Engineer: The target is the ribonuclease P protein component from Bacteroidia: MIQIRHTFPPEERLKGVREISGLFTAGQSFLVYPVKVVWMLTDSHQTVPVRAAFSVSKKNFKKAVHRNLLKRRMKEAYRLQKHQLVMAAGEKKMICMFVYIAKEELPYPVIEKSLITATSRLGRNLKQATLK

The starting minibinder is: SEEEEEKSLLEILEEVIKYAQEKYGVTEEEAKKAYKKLEELGYNLSDMSKKEFKKLSDKQKAVIESVMYDVVEVLPLKEEKQIDVSKKLHRLLQ

The two are predicted to dock like this:
């Protein structure tokens, strides 16, 4: 039985440089403005269904304080929605990255709505996806 | 406006595709592929107005929005143009 919590523990974090690079090379992507999502199924030995990372374009936001704020907003919204992905995964494993791609700093409610829509879309993709 | 709020979600999607055609030169053939994607997804966007859509829960809206974003992304545009079109859809649904 899956216990749904609104935390974001270390085992749910995608950290590896090579895995992130592989995600951008071989992953699928979609846009739900102001966020871009990159994702792929994985056969890794991860103990959780989904590992996620968050990124803000340095091209659009030069100052780290702004990038960190936007990352925190995306992480907060994700924590509240990730149970949908866990339920959709079944036995599948996924890695994904949420990338903030707008040129302006948007308020939390806008980012939250985008994350709700993005996780719904990921859930649909995850249900239909198979390892190749 | 009241007239904007009475537009169907299909009319909003058509407005976004027309925007892509006028601004970025998306052809009628390319637009037809996007509408074919909508048919494949099986959602009826003509029966719901923007006003009705806005009354839905965030999760119900997310399902419908994800379909509309899927359709728009069929358009053969480079990423920066896809972001602009995605932004147009976002603004029209507010």
């Amino acid at each position: 039985m899956i216990q749904i919590r609104h935390t974001f523990p270390p085992e749910e974090r995608l950290k590896g440089v090579r895995e992130i690079s592989g995600l951008f090379t071989a992953g699928q992507s979609f846009l739900v403005y102001p966020v871009k999502v990159v994702w792929m199924l994985t056969d890794s030995h991860q103990t959780v269904p989904v590992r996620a990372a968050f990124s803000v374009s340095k091209k659009n936001f030069k100052k780290a304080v702004h990038r960190n704020l936007l990352k925190r907003r995306m992480k907060e919204a994700y924590r509240l929605q990730k149970h949908q992905l866990v339920m959709a995964a079944g036995e599948k494993k996924m890695i994904c990255m949420f990338v903030y791609i707008a040129k302006e700093e948007l308020p939390y409610p806008v980012i939250e709505k985008s994350l709700i829509t993005a996780t719904s879309r990921l859930g649909r993709n995850l249900k239909q996806a198979t390892l190749k | 406006s009241e007239e904007e709020e009475e537009k169907s979600l299909l009319e909003i999607l058509e407005e976004v595709i027309k925007y892509a055609q006028e601004k970025y030169g998306v052809t009628e053939e390319e637009a037809k592929k996007a509408y074919k994607k909508l048919e494949e997804l099986g959602y009826n966007l003509s029966d719901m107005s923007k006003k009705e859509f806005k009354k839905l829960s965030d999760k119900q809206k997310a399902v419908i929005e994800s379909v509309m974003y899927d359709v728009v992304e069929v358009l053969p545009l480079k990423e920066e143009k896809q972001i602009d079109v995605s932004k147009k859809l976002h603004r029209l649904l507010q």

Analyst: All structures and binding effects here are computed, so treat them as plausible estimates rather than measurements.

Engineer: Binder V63 grazes target S120, and binder K87 rests against target Y33. Does V63F/K87A push affinity up or down?

Analyst: Far down, by prediction, with no reliable placement of the binder. Alanine may remove useful contact with target Y33, or phenylalanine may crowd the interface.

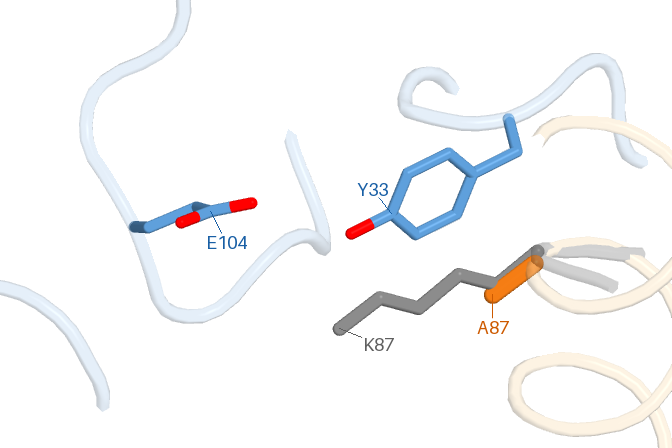
Binder K87A near target Y33 and E104, with the old side chain gray, the new one orange and target residues blue. These views use one predicted model apiece and draw its polar contacts as dashes; the text counts only contacts that most of the models share.

Engineer: Binder S66 touches target R121 and hydrogen-bonds to target R124; binder K87 meets target Y33. Is S66K/K87M an upgrade or a downgrade?

Analyst: A large predicted downgrade, leaving the binding arrangement uncertain. Lysine beside two arginines suggests charge repulsion, though methionine could contribute.

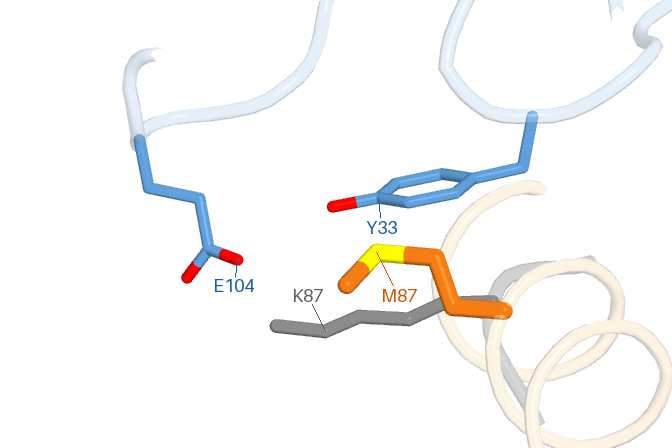
Binder K87M overlaid on the earlier pose, with target Y33 and E104.

Engineer: Binder D58 contacts target I116, and binder A62 sits against target I116 and T117. Does D58W/A62Y hurt binding?

Analyst: Yes, predicted binding suffers badly, and no dependable complex emerges. Two large rings may not fit where these helices meet.

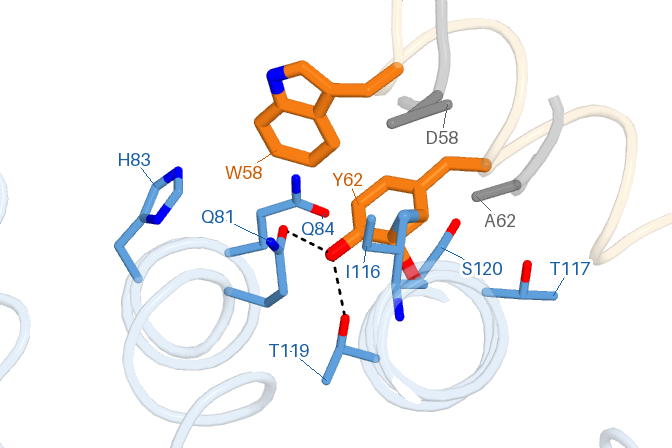
Binder D58W/A62Y with target residues including I116 and T117.

Engineer: Binder Y69 touches target V32 and T117, while binder E79 salt-bridges target K36. Is complex formation favoured or disfavoured by Y69Q/E79W?

Analyst: Strongly disfavoured in the prediction, with no trustworthy contacts to inspect. Losing the aromatic surface, the charge pair or both could explain it.

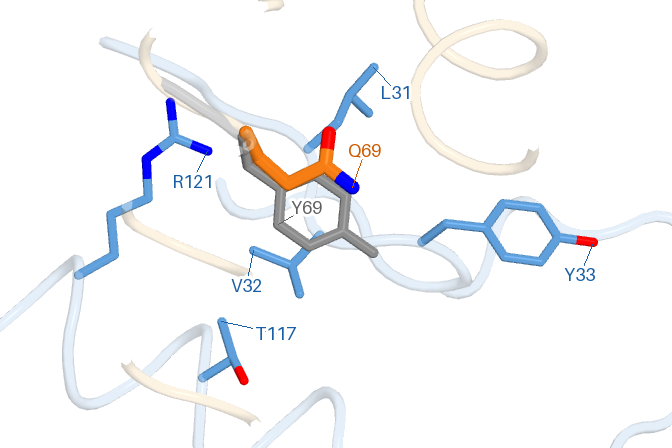
Binder Y69Q overlaid on the earlier pose, near target V32, Y33 and T117.

Engineer: Binder I83 nestles against target L31, Y33 and I101, and binder Y69 against target V32 and T117. Would Y69K/I83E be a stronger or weaker candidate?

Analyst: Much weaker, the prediction suggests, and its position is unresolved. Both edits put charge against largely nonpolar surface, where shedding water is probably costly.

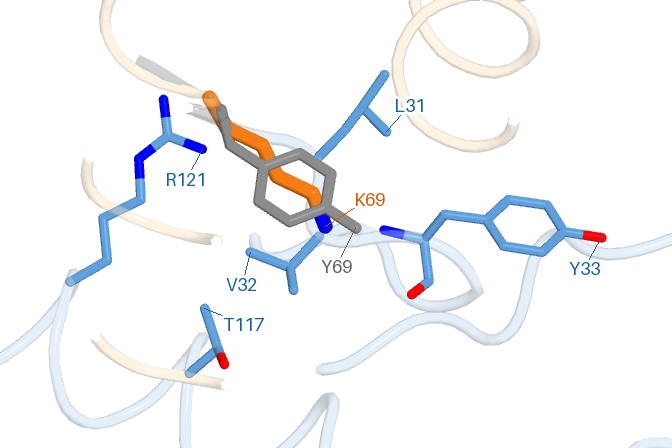
Binder Y69K overlaid on the earlier pose, near target V32, Y33 and T117.

Engineer: Binder E65 hydrogen-bonds to target T117, and binder K87 lies against target Y33. What happens to binding with E65V/K87E?

Analyst: It is expected to fall sharply, with no clear docking arrangement. Valine's side chain cannot hydrogen-bond, and glutamate may cover the tyrosine less well than lysine's longer chain.

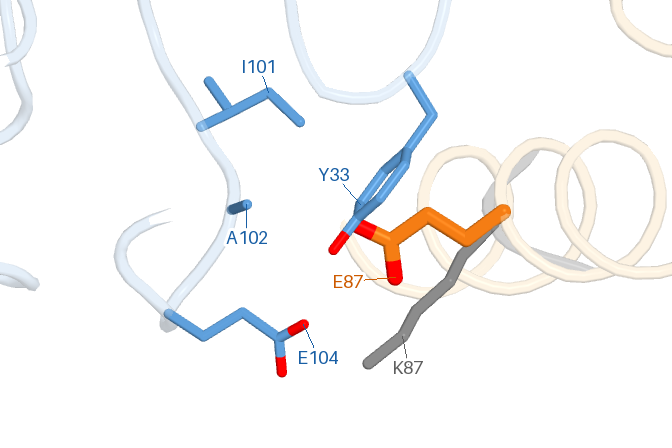
Binder K87E overlaid on the earlier pose, near target Y33 and E104.

Engineer: Binder S66 contacts target R121 and R124. Binder E73 touches target F30 and L31, bonds to the latter's backbone and salt-bridges target R121. Which way does S66N/E73D move affinity?

Analyst: Up, by prediction, so this replaces the starting design as the reference. Binder N66 hydrogen-bonds to target T117's backbone and touches target R121, while binder D73 keeps only the salt bridge. Binder K61 also no longer sits near the like-charged target K113. The new bond and reduced repulsion may help, but neither edit is isolated.

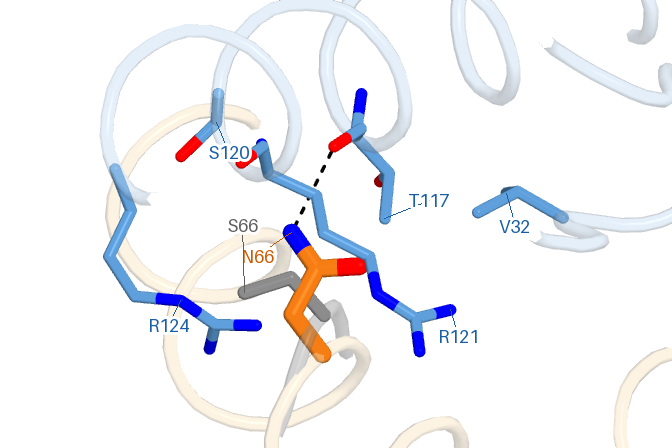
Binder S66N near target T117, R121 and R124.

Engineer: Binder I83 contacts target L31, Y33 and I101, sharing the tyrosine with binder K87. Is I83G/K87E an upgrade or a downgrade?

Analyst: A steep computed downgrade, without a credible bound structure. Glycine removes a hydrophobic side chain and may loosen the helix; glutamate could add to the damage.

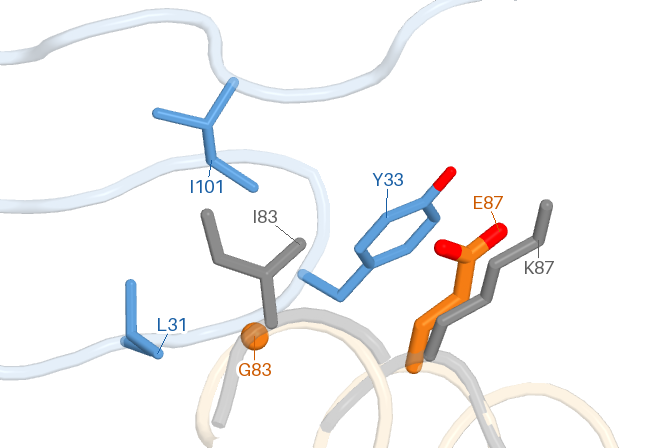
Binder I83G/K87E overlaid on the earlier pose, with target L31, Y33 and I101.

Engineer: Binder S86 touches target L31 and hydrogen-bonds to the backbone of target Y33, a residue binder H90 also contacts. Does S86A/H90F hurt binding?

Analyst: No, it helps predicted binding greatly and becomes the reference. Binder A86 retains target L31, and binder F90 reaches target Y33 and V110. Binder Y69 now bonds to target Y33's backbone, though binder D58 loses contact with target K113. Together the edits probably match this hydrophobic patch better.

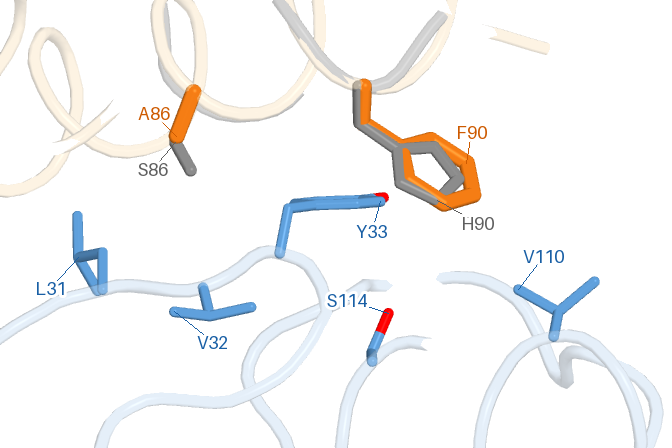
Binder S86A/H90F near target L31, Y33 and V110.

Engineer: Binder N66 engages target T117's backbone and R121; binder F90 covers target Y33 and V110. Does N66D/F90K favour or disfavour the complex?

Analyst: It heavily disfavours the modelled complex, leaving its geometry uncertain. Aspartate cannot donate asparagine's hydrogen bond, and lysine probably suits the nonpolar patch poorly.

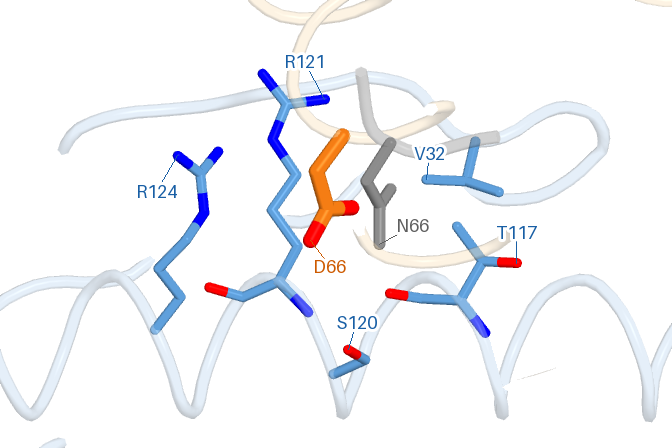
Binder N66D near target T117, R121 and R124.

Engineer: Binder K37 has no consistent target contact, while binder F90 meets target Y33 and V110. Is K37E/F90K stronger or weaker?

Analyst: Far weaker in the prediction, with no settled placement. Losing the ring is the likelier cause, although an indirect effect of K37E remains possible.

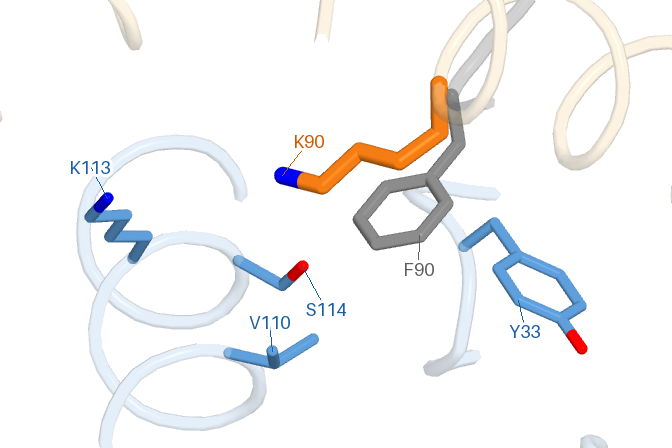
Binder F90K overlaid on the earlier pose, near target Y33, V110 and K113.

Engineer: Binder N66 bonds to target T117's backbone and touches target R121; binder R91 has no regular target partner. What happens with N66Q/R91L?

Analyst: Predicted binding drops steeply. Binder Q66 still touches target R121 but loses the bond, and binder L91 remains unengaged. Binder Y69 also loses its backbone bond, while binder K87 gains a salt bridge to target E104. Glutamine may be too long to position its amide well.

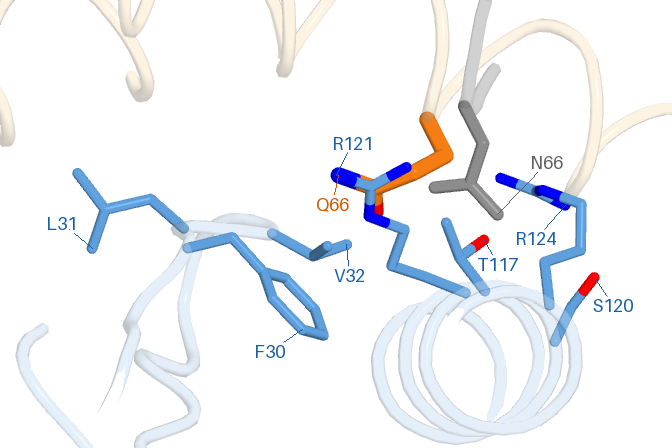
Binder N66Q near target T117, S120 and R121.

Engineer: Neither binder E6, in the first helix, nor binder S46, in a loop, steadily contacts the target. Does E6L/S46K push affinity up or down?

Analyst: Up, as computed, making this the reference. Neither new residue engages the target, though binder D58 regains contact with target K113. The contacts don't clearly explain the gain.

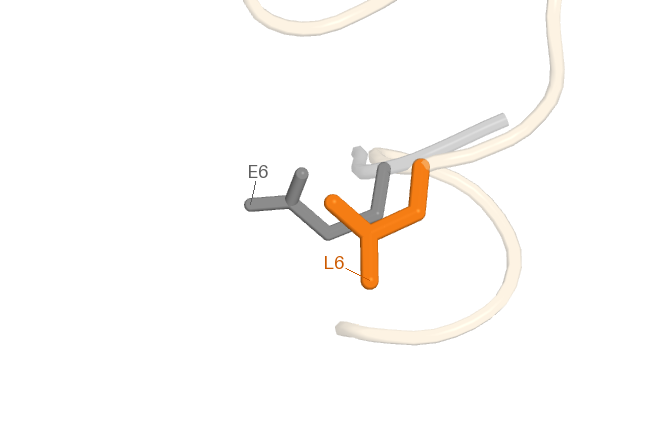
Binder E6L, with no target residue close enough to draw.

Engineer: Binder A62 sits against target I116 and T117, and binder D73 salt-bridges target R121. Is A62D/D73A an upgrade or a downgrade?

Analyst: A major predicted downgrade. Binder D62 hydrogen-bonds to target T117 and binder E65 pairs with target K113, but binder A73 loses the salt bridge. Binder D58 leaves target K113 and I116, and binder Y69 loses its backbone bond. Charge at a snug site, the missing bridge or both may be responsible.

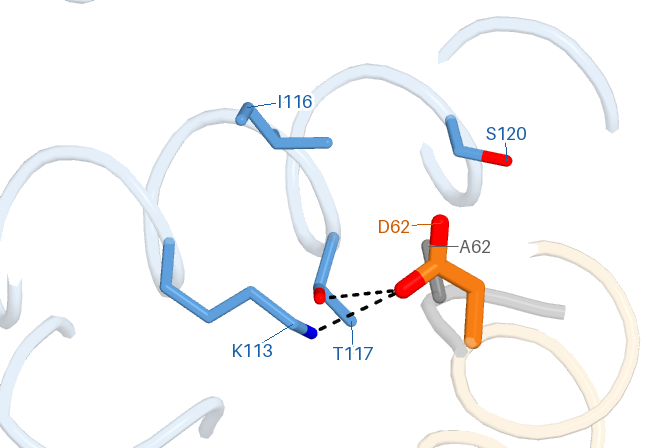
Binder A62D near target K113, I116 and T117.

Engineer: Binder K59 skims target Q81, H83, Q84 and I116, while binder E65 hydrogen-bonds to target T117. Does K59L/E65R hurt binding?

Analyst: Yes, it lowers predicted binding. Binder L59 only brushes target Q84 and I116, and binder R65 touches target T117 without bonding. Binder Y69's backbone bond disappears too, so lost hydrogen bonds may explain the decline.

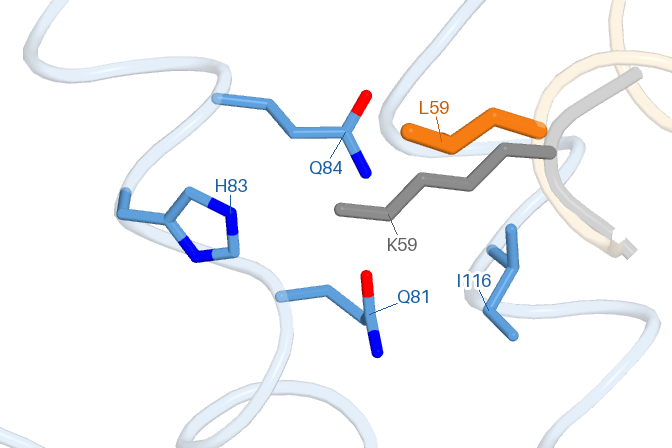
Binder K59L with target Q81, H83, Q84 and I116.

Engineer: Binder I83 and F90 together cover target L31, Y33, I101 and V110. Is complex formation favoured or disfavoured by I83E/F90K?

Analyst: Strongly disfavoured, as modelled. The binder sits differently, and neither new residue keeps steady target contact. Charged side chains presumably prefer water to this surface.

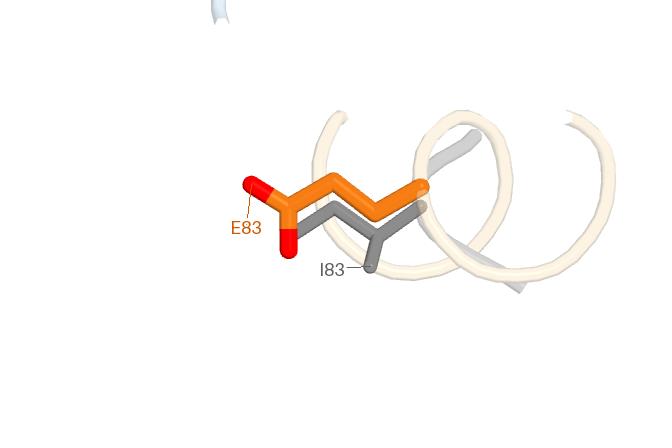
Binder I83E, with the old binder overlaid on the new pose and no target residue close enough to draw.

Engineer: Binder E79 pairs with target K36, and binder F90 contacts target Y33 and V110. Would E79I/F90L be a stronger or weaker candidate?

Analyst: Much weaker by prediction, with no reliable arrangement. Isoleucine cannot form the salt bridge, and leucine may be a poor substitute for a flat ring.

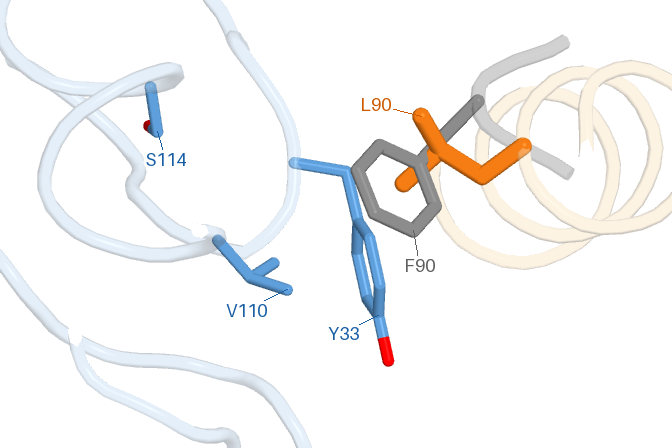
Binder F90L with target Y33, V110 and S114.

Engineer: Binder D58 contacts target K113 and I116; binder K59 grazes target Q81, H83, Q84 and I116. What happens to binding with D58V/K59T?

Analyst: It is expected to fall. Binder V58 keeps only target I116, and binder T59 has no steady partner. Binder A62 loses target I116, and binder E79 fits less closely against target K36, suggesting a small shift across the interface.

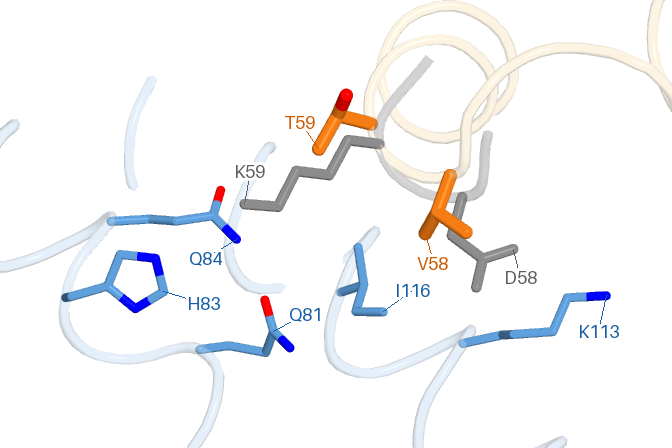
Binder D58V/K59T near target Q84, K113 and I116.

Engineer: Which design comes out best overall?

Analyst: The one carrying E6L/S46K/S66N/E73D/S86A/H90F, predicted to bind far better than the start: SEEEELKSLLEILEEVIKYAQEKYGVTEEEAKKAYKKLEELGYNLKDMSKKEFKKLSDKQKAVIENVMYDVVDVLPLKEEKQIDVAKKLFRLLQ

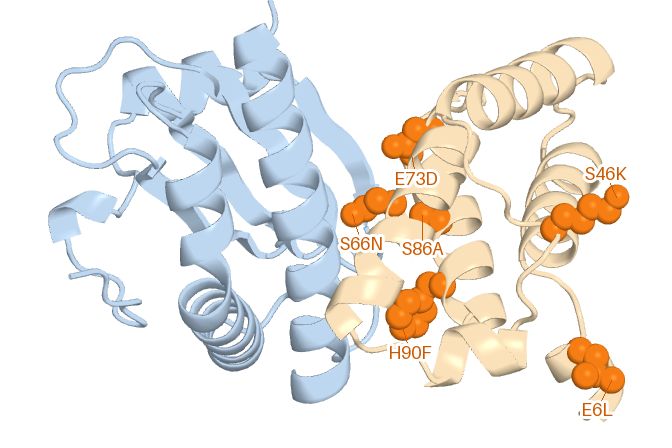
The final complex, with the target pale blue, the binder pale orange and changed side chains as orange spheres.

Engineer: What does this target want from a binder?

Analyst: The predictions favour an interface carried by the binder's fifth and sixth helices, although paired edits leave individual contributions uncertain. On the sixth, hydrophobic I83, small A86 and aromatic F90 cover target L31, Y33, I101 and V110. Binder K87 adds a long side chain against target Y33, and acidic binder E79 pairs with target K36.

On the fifth, they favour D58 and small A62 against target I116, with binder E65 and N66 hydrogen-bonding to target T117. Binder Y69 touches target V32 and bonds to target Y33's backbone. Acidic binder D70 pairs with target R121 and R124, and binder D73 with target R121.

The predictions argue against charge at binder positions 69, 83 and 90, bulk or charge at 62, longer or charged side chains at 66, and giving up the acids at 73 and 79.